Scientist: What surface does this nanobody cover on its target, a bacterial DUF721 domain-containing protein?

The target sequence: MKKRRRPVLRNSADYERAENSSRPLAEVIQHFLRVSRMQGKLDEVEVREAWREVFGTAIENRTRKLHLQKDGTLLCMLDSGPLKEEFQHGKQDIVDRLNEHLGRTVVRQVRIL

The starting nanobody: QVQLVESGGGVVQPGRSLRLSCAASGFTGEVIFSGWYRQAPGKQRELVASIIERSGKINYADSVKGRFTISRDNSKNTMYLQMNSLKPEDTAVYYCAKREDGSGYLSKKYWGQGTQVTVSS

Structure prediction before any mutation:
Amino acid sequence: MKKRRRPVLRNSADYERAENSSRPLAEVIQHFLRVSRMQGKLDEVEVREAWREVFGTAIENRTRKLHLQKDGTLLCMLDSGPLKEEFQHGKQDIVDRLNEHLGRTVVRQVRIL
Amino acid sequence: QVQLVESGGGVVQPGRSLRLSCAASGFTGEVIFSGWYRQAPGKQRELVASIIERSGKINYADSVKGRFTISRDNSKNTMYLQMNSLKPEDTAVYYCAKREDGSGYLSKKYWGQGTQVTVSS
Repeated sequence: MKKRRRPVLRNSADYERAENSSRPLAEVIQHFLRVSRMQGKLDEVEVREAWREVFGTAIENRTRKLHLQKDGTLLCMLDSGPLKEEFQHGKQDIVDRLNEHLGRTVVRQVRIL
Repeated sequence: QVQLVESGGGVVQPGRSLRLSCAASGFTGEVIFSGWYRQAPGKQRELVASIIERSGKINYADSVKGRFTISRDNSKNTMYLQMNSLKPEDTAVYYCAKREDGSGYLSKKYWGQGTQVTVSS
């Protein structure tokens, strides 16, 4: 069994294309789908890092669930009622801060569970 | 009171350059994020270039990489966006924005009023 579930393209040779553009359409579609799934996994890792860096370890330690859905919705469960209430009233600020840290739009909305 | 004032917009031909300025005043807390955004008619506002102030990390939208450069002159409290090789699709109102570190877990973001950039023949 492989240690990795999916190949990650690590060097320029993995991205090399046929110079005559003779790649069958099915291969192009399959390559696109693979890259898209890898991007989604990388996005979630970066969002978890951004959460820790933006809000600190105190908030990270009180975060019971943090999950980025494919549509850009960040699901967040906090184990403190006062903290949940504060974050519920600042959802757009949370979105903005995370995307500022990432330097691109990854999170589109936050749902506080 | 915080003010952000953009300047340097105008009408230019494709392939030309513009330099936008964002003069900042009135911050009493630490600025932790500085960025340029743009909004074309009928489109959502998008991040164009940014600086994460604590790390110095600079980010660019893919559509402007290699053509636009964000910079600043801290002695003048001014941020710049050098826009080279301008294209018609760069036509938009450009806004600067800065985030001030605040109390609690949320912080405050300030916006300028915007400056129009029009690229057309």

Colleague: A mostly helical one. Numbering sequentially along each chain, binder Y105 in CDR3 sits on a hydrophobic patch formed by target I59, L83 and F87. Nearby, binder R99 forms salt bridges with target D93 and E100. Binding effects and structures here are computed predictions, not experimental measurements.

Scientist: How would F33W, S107A and K109R change the binder's engagement with the target?

Colleague: They strengthen predicted engagement, making this candidate the current lead. In CDR1, W33 rests against target E100 as phenylalanine did, while binder position 107 still only grazes the surface. R109 keeps lysine's salt bridge to target E100 and adds one to D96, and binder Y37 gains a hydrogen bond to target E100. Arginine's broad charged group may suit the paired acids, though no edit is isolated.

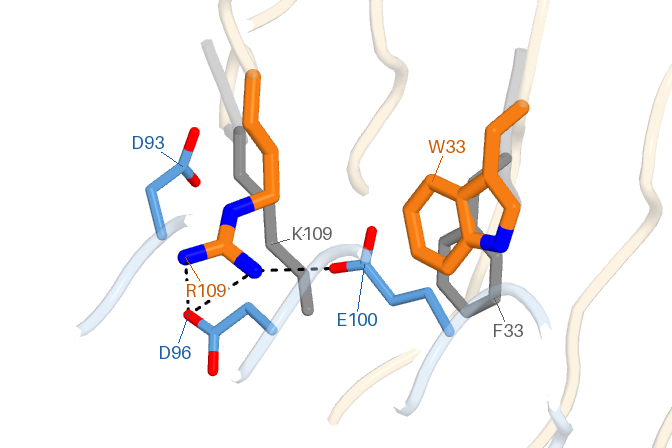
K109R and F33W near target D93, D96 and E100, with old side chains gray, new ones orange and target residues blue. These views use one predicted model apiece and draw its polar contacts as dashes; the description keeps to bonds found in a majority of the models.

Scientist: Does W33G improve binding?

Colleague: No, predicted binding is far worse. Glycine removes the ring lying against target E100, and no reliable pose emerges, suggesting that this packing matters.

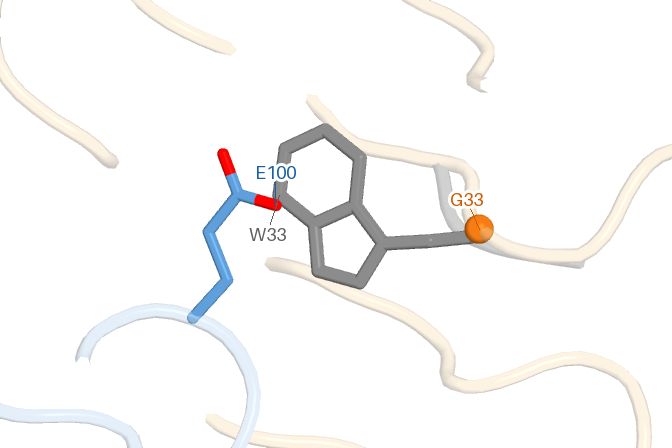
W33G beside target E100.

Scientist: Is binding preserved with L106Y?

Colleague: Yes, essentially preserved in the prediction, and the current lead stays. Its leucine contacts target F55, whereas tyrosine only brushes target E86 and R97. That leucine contact seems dispensable.

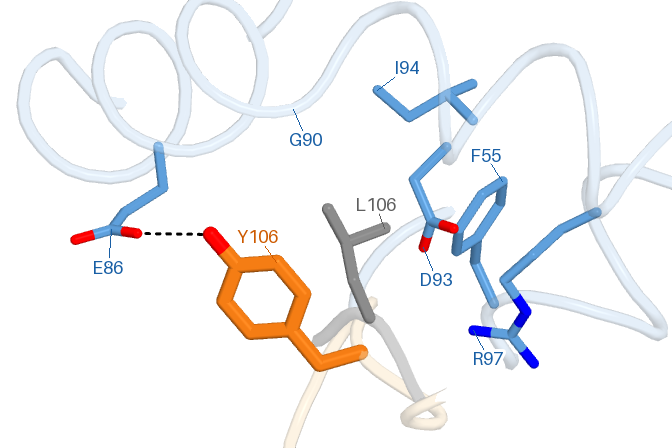
L106Y among target F55, E86 and R97.

Scientist: Would the binder bind better or worse after I32V and R109F?

Colleague: Far worse, by prediction, with no dependable pose. Binder I32 only skimmed target R97, but R109 paired with target D96 and E100, which phenylalanine cannot do. Lost charge is a plausible cause, although I32V could contribute.

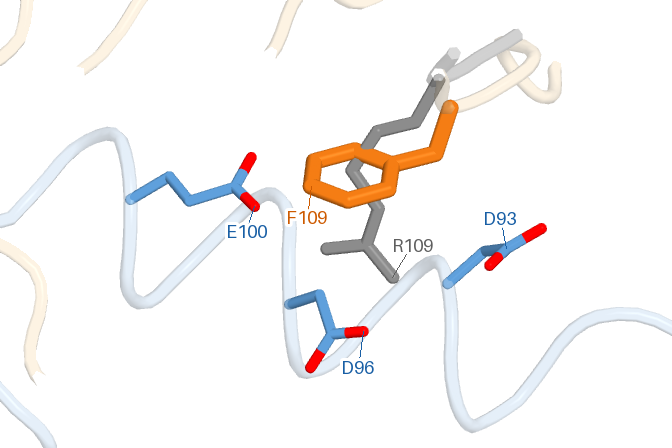
R109F near target D93, D96 and E100.

Scientist: Good or bad for binding: L106W with A107E?

Colleague: Very bad, as modelled. Tryptophan keeps leucine's contact with target F55 and adds E86, F87, G90 and I94. Glutamate forms a salt bridge with target R97, which alanine hardly reached. These richer contacts don't explain the loss.

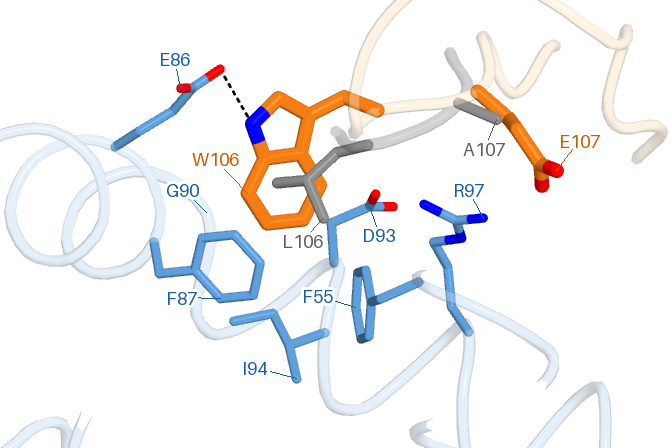
L106W and A107E among target F55, E86, F87 and R97.

Scientist: How would W33R change engagement?

Colleague: It greatly weakens predicted engagement, leaving no trustworthy pose. Arginine might seem a natural partner for target E100, but apparently its charge cannot replace the ring's packing.

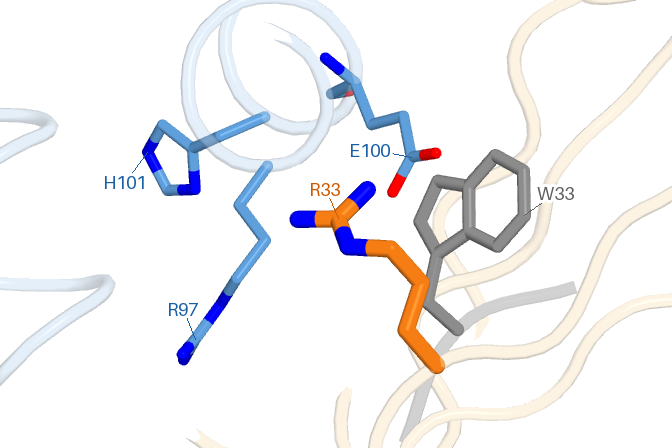
W33R near target R97, E100 and H101.

Scientist: Do W33F and R109K improve binding?

Colleague: No, they make predicted binding worse. Phenylalanine still meets target E100, but lysine loses target D96, and binder Y37 loses its hydrogen bond. Since binder A107 remains, W33, R109 or both appear to help.

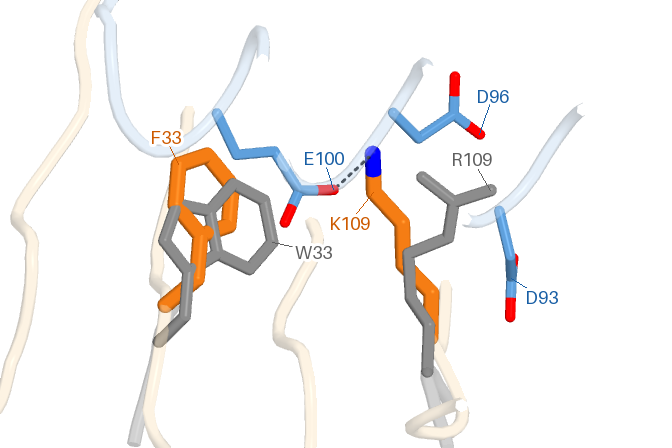
R109K and W33F near target D93, D96 and E100.

Scientist: Is binding preserved with D101R and L106V?

Colleague: Preserved and improved, computationally, so this candidate becomes the current lead. Binder position 101 has no stable contact before or after, and valine trades leucine's packing against target F55 for a glancing touch on R97. The contacts don't account for the gain.

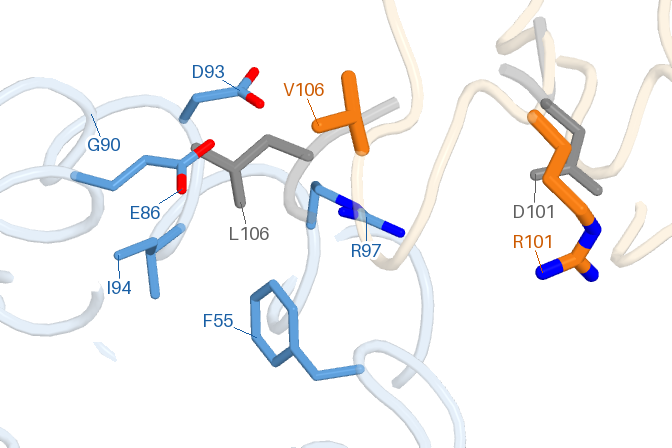
L106V and D101R, with target F55, D93 and R97.

Scientist: Better or worse after S50T?

Colleague: Better, the predictions say, and it joins the current lead. This CDR2 serine scarcely reached target E100, whereas threonine packs against G103 in a target loop. Binder L47 gains target N99 and R104, although binder Y105 loses packing against target E86. The extra methyl group may improve the fit against the loop.

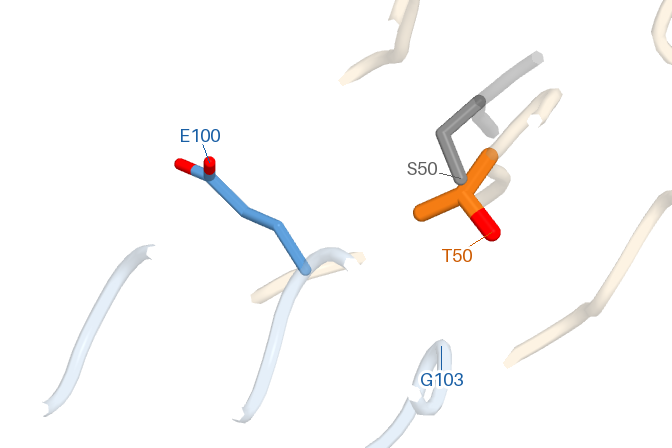
S50T beside target E100 and G103.

Scientist: Good or bad: Y105A with A107Q?

Colleague: Very bad for expected binding. The tyrosine lay against target F55, I59 and F87, and of these alanine keeps only F87, alongside backbone hydrogen bonds. Glutamine adds a hydrogen bond to target R97. Uncovering the hydrophobic patch probably outweighs that, though the edits aren't separated.

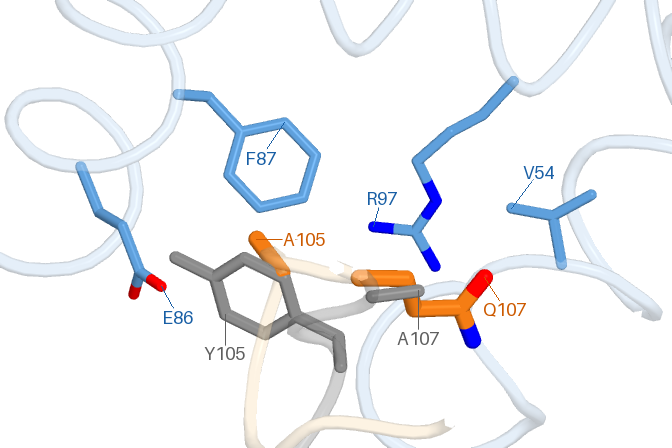
Y105A and A107Q near target V54, E86, F87 and R97, with the old binder laid onto the new pose.

Scientist: How would T50N change engagement?

Colleague: It weakens modelled engagement. Asparagine exchanges packing against target G103 for a hydrogen bond to the backbone of target E100, and binder L47 loses target N99 and R104. A snug fit seems worth more here than a polar bond.

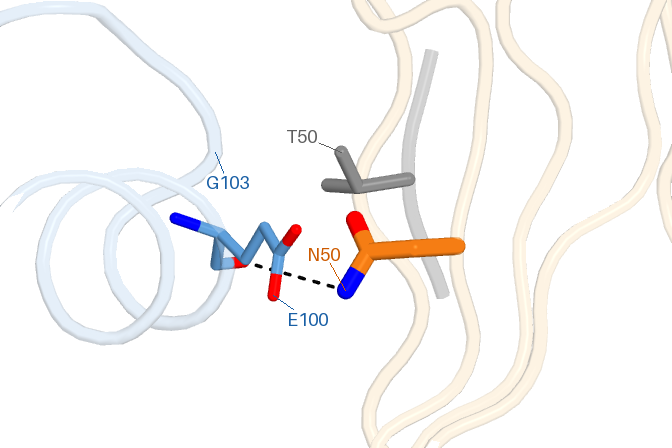
T50N beside target E100 and G103.

Scientist: Does R99K improve binding?

Colleague: No, predicted binding is much worse, without a credible pose. The arginine bridged target D93 and E100 while lying against target R97 despite their like charges. Lysine keeps the charge, so arginine's flat, branched tip probably matters.

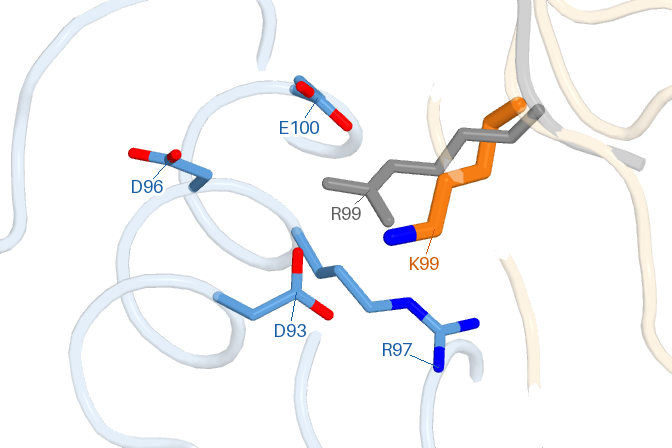
R99K near target D93, D96, R97 and E100, with the variant laid onto the earlier design's pose.

Scientist: Is binding preserved with I52S and A107W?

Colleague: No, it's sharply reduced in the prediction. Serine gives up isoleucine's contact with target H101, while tryptophan leans on target R97, which alanine only grazed. CDR3 gains other contacts, but binder Y37 loses target E100 and binder L47 loses target N99. Lost packing, added bulk or both could be responsible.

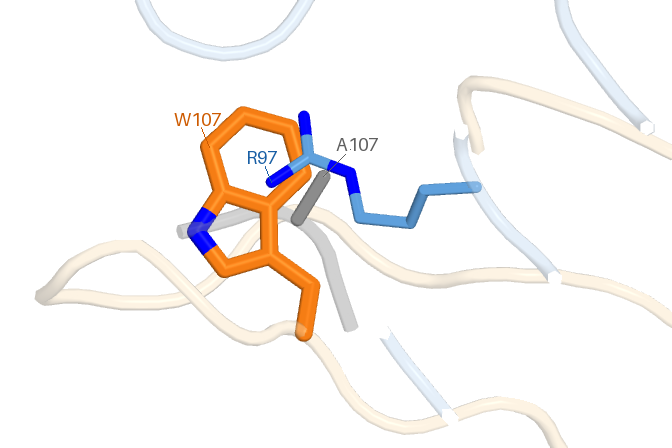
A107W beside target R97.

Scientist: Would binding be better or worse after W33F, V106L and A107S?

Colleague: Worse, as computed. In the current lead, W33 hydrogen-bonds to the backbone of target E100, which phenylalanine's ring cannot do. Leucine now reaches target G90 and D93, and serine bonds to that D93, but binder Y105 loses target F55 and its side-chain bond to target E86. The losses seem to dominate, with no single edit to blame.

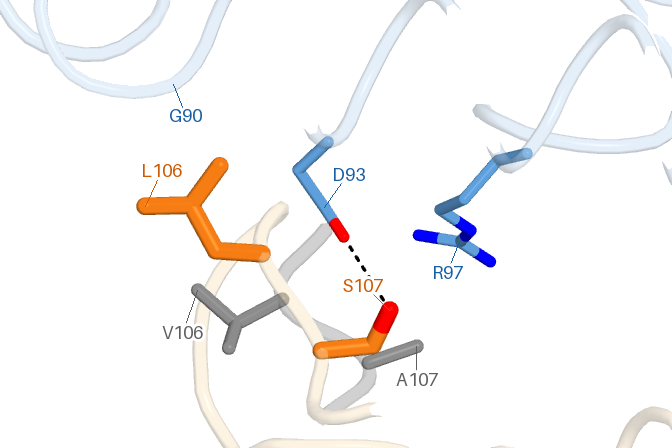
V106L and A107S near target G90, D93 and R97, with the old binder laid onto the new pose.

Scientist: Good or bad for binding: W33Y, N59S and R99W?

Colleague: Very bad, by prediction, and the pose is uncertain. Binder W33 met target E100, and binder N59 met target G103. Losing the R99 salt bridges may be enough, given the lysine result, but any of the edits could contribute.

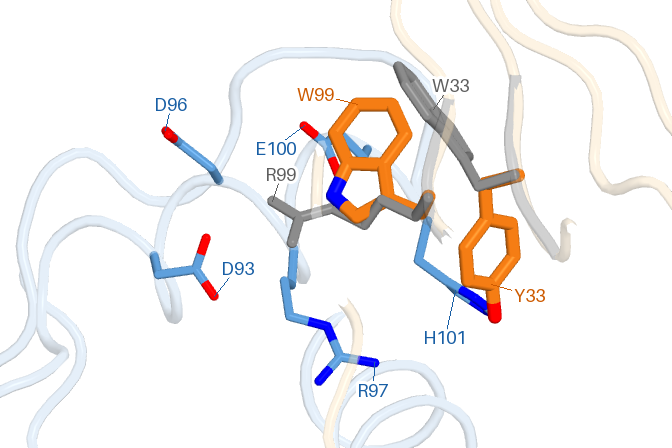
R99W and W33Y near target D93, R97 and E100, with the variant laid onto the earlier design's pose.

Scientist: How would W33G and E53D change engagement?

Colleague: They weaken predicted engagement severely. Glycine loses tryptophan's hold on target E100, and binder position 53 makes no lasting contact either way. Binder T50 and N59 pick up target E100, but binder Y37 and L47 lose packing. W33G was damaging alone, so it is the likelier cause.

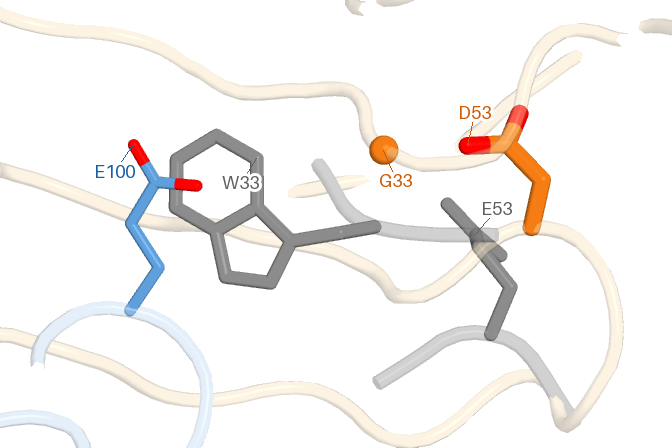
W33G and E53D, with target E100.

Scientist: Does W33K improve binding?

Colleague: No, expected binding is far worse, and no convincing pose appears. As with arginine, a flexible positive chain seems a poor substitute for the ring against target E100.

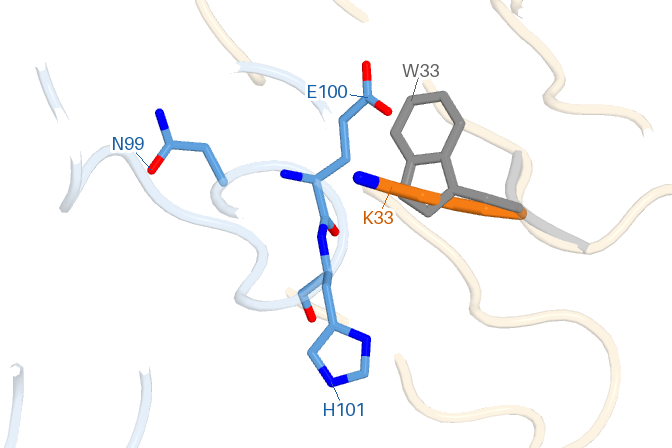
W33K near target N99, E100 and H101, with the variant laid onto the earlier design's pose.

Scientist: Which candidate is best overall?

Colleague: The one carrying F33W, S50T, D101R, L106V, S107A and K109R. Its predicted binding is far better than the starting design's, and its interface is modelled with confidence.

Its sequence: QVQLVESGGGVVQPGRSLRLSCAASGFTGEVIWSGWYRQAPGKQRELVATIIERSGKINYADSVKGRFTISRDNSKNTMYLQMNSLKPEDTAVYYCAKRERGSGYVAKRYWGQGTQVTVSS

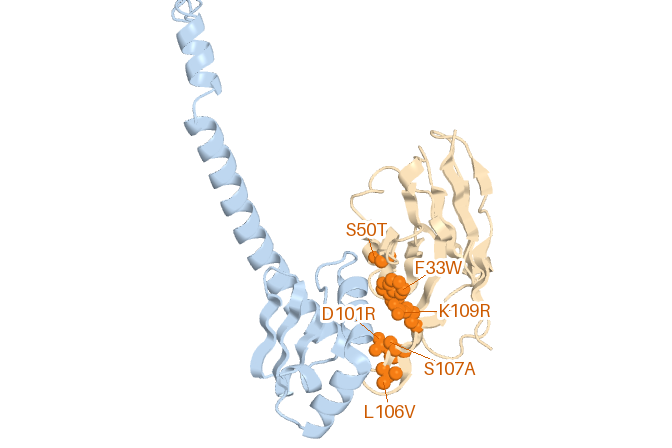
The final complex, with the target pale blue, the binder pale orange and side chains that differ from the start as orange spheres.

Scientist: What does this target want from a binder?

Colleague: The predictions favor surrounding target E100. Binder W33 and Y37 supply aromatic packing and hydrogen bonds, while arginines at binder 99 and 109 pair with it and with target D93 and D96, respectively. They also favor a large aromatic, binder Y105, over target F55, I59 and F87. Compact T50, with L47 and N59, fits around the target's G103 loop, and hydrophobic binder I52 covers target H101.

They disfavor glycine or positive side chains at binder 33, lysine at 99 and asparagine at 50. Small residues at binder 106 and 107 look safest, although tyrosine is tolerated at 106 and the evidence against bulk comes from combined edits. Extra contacts alone do not ensure better predicted binding.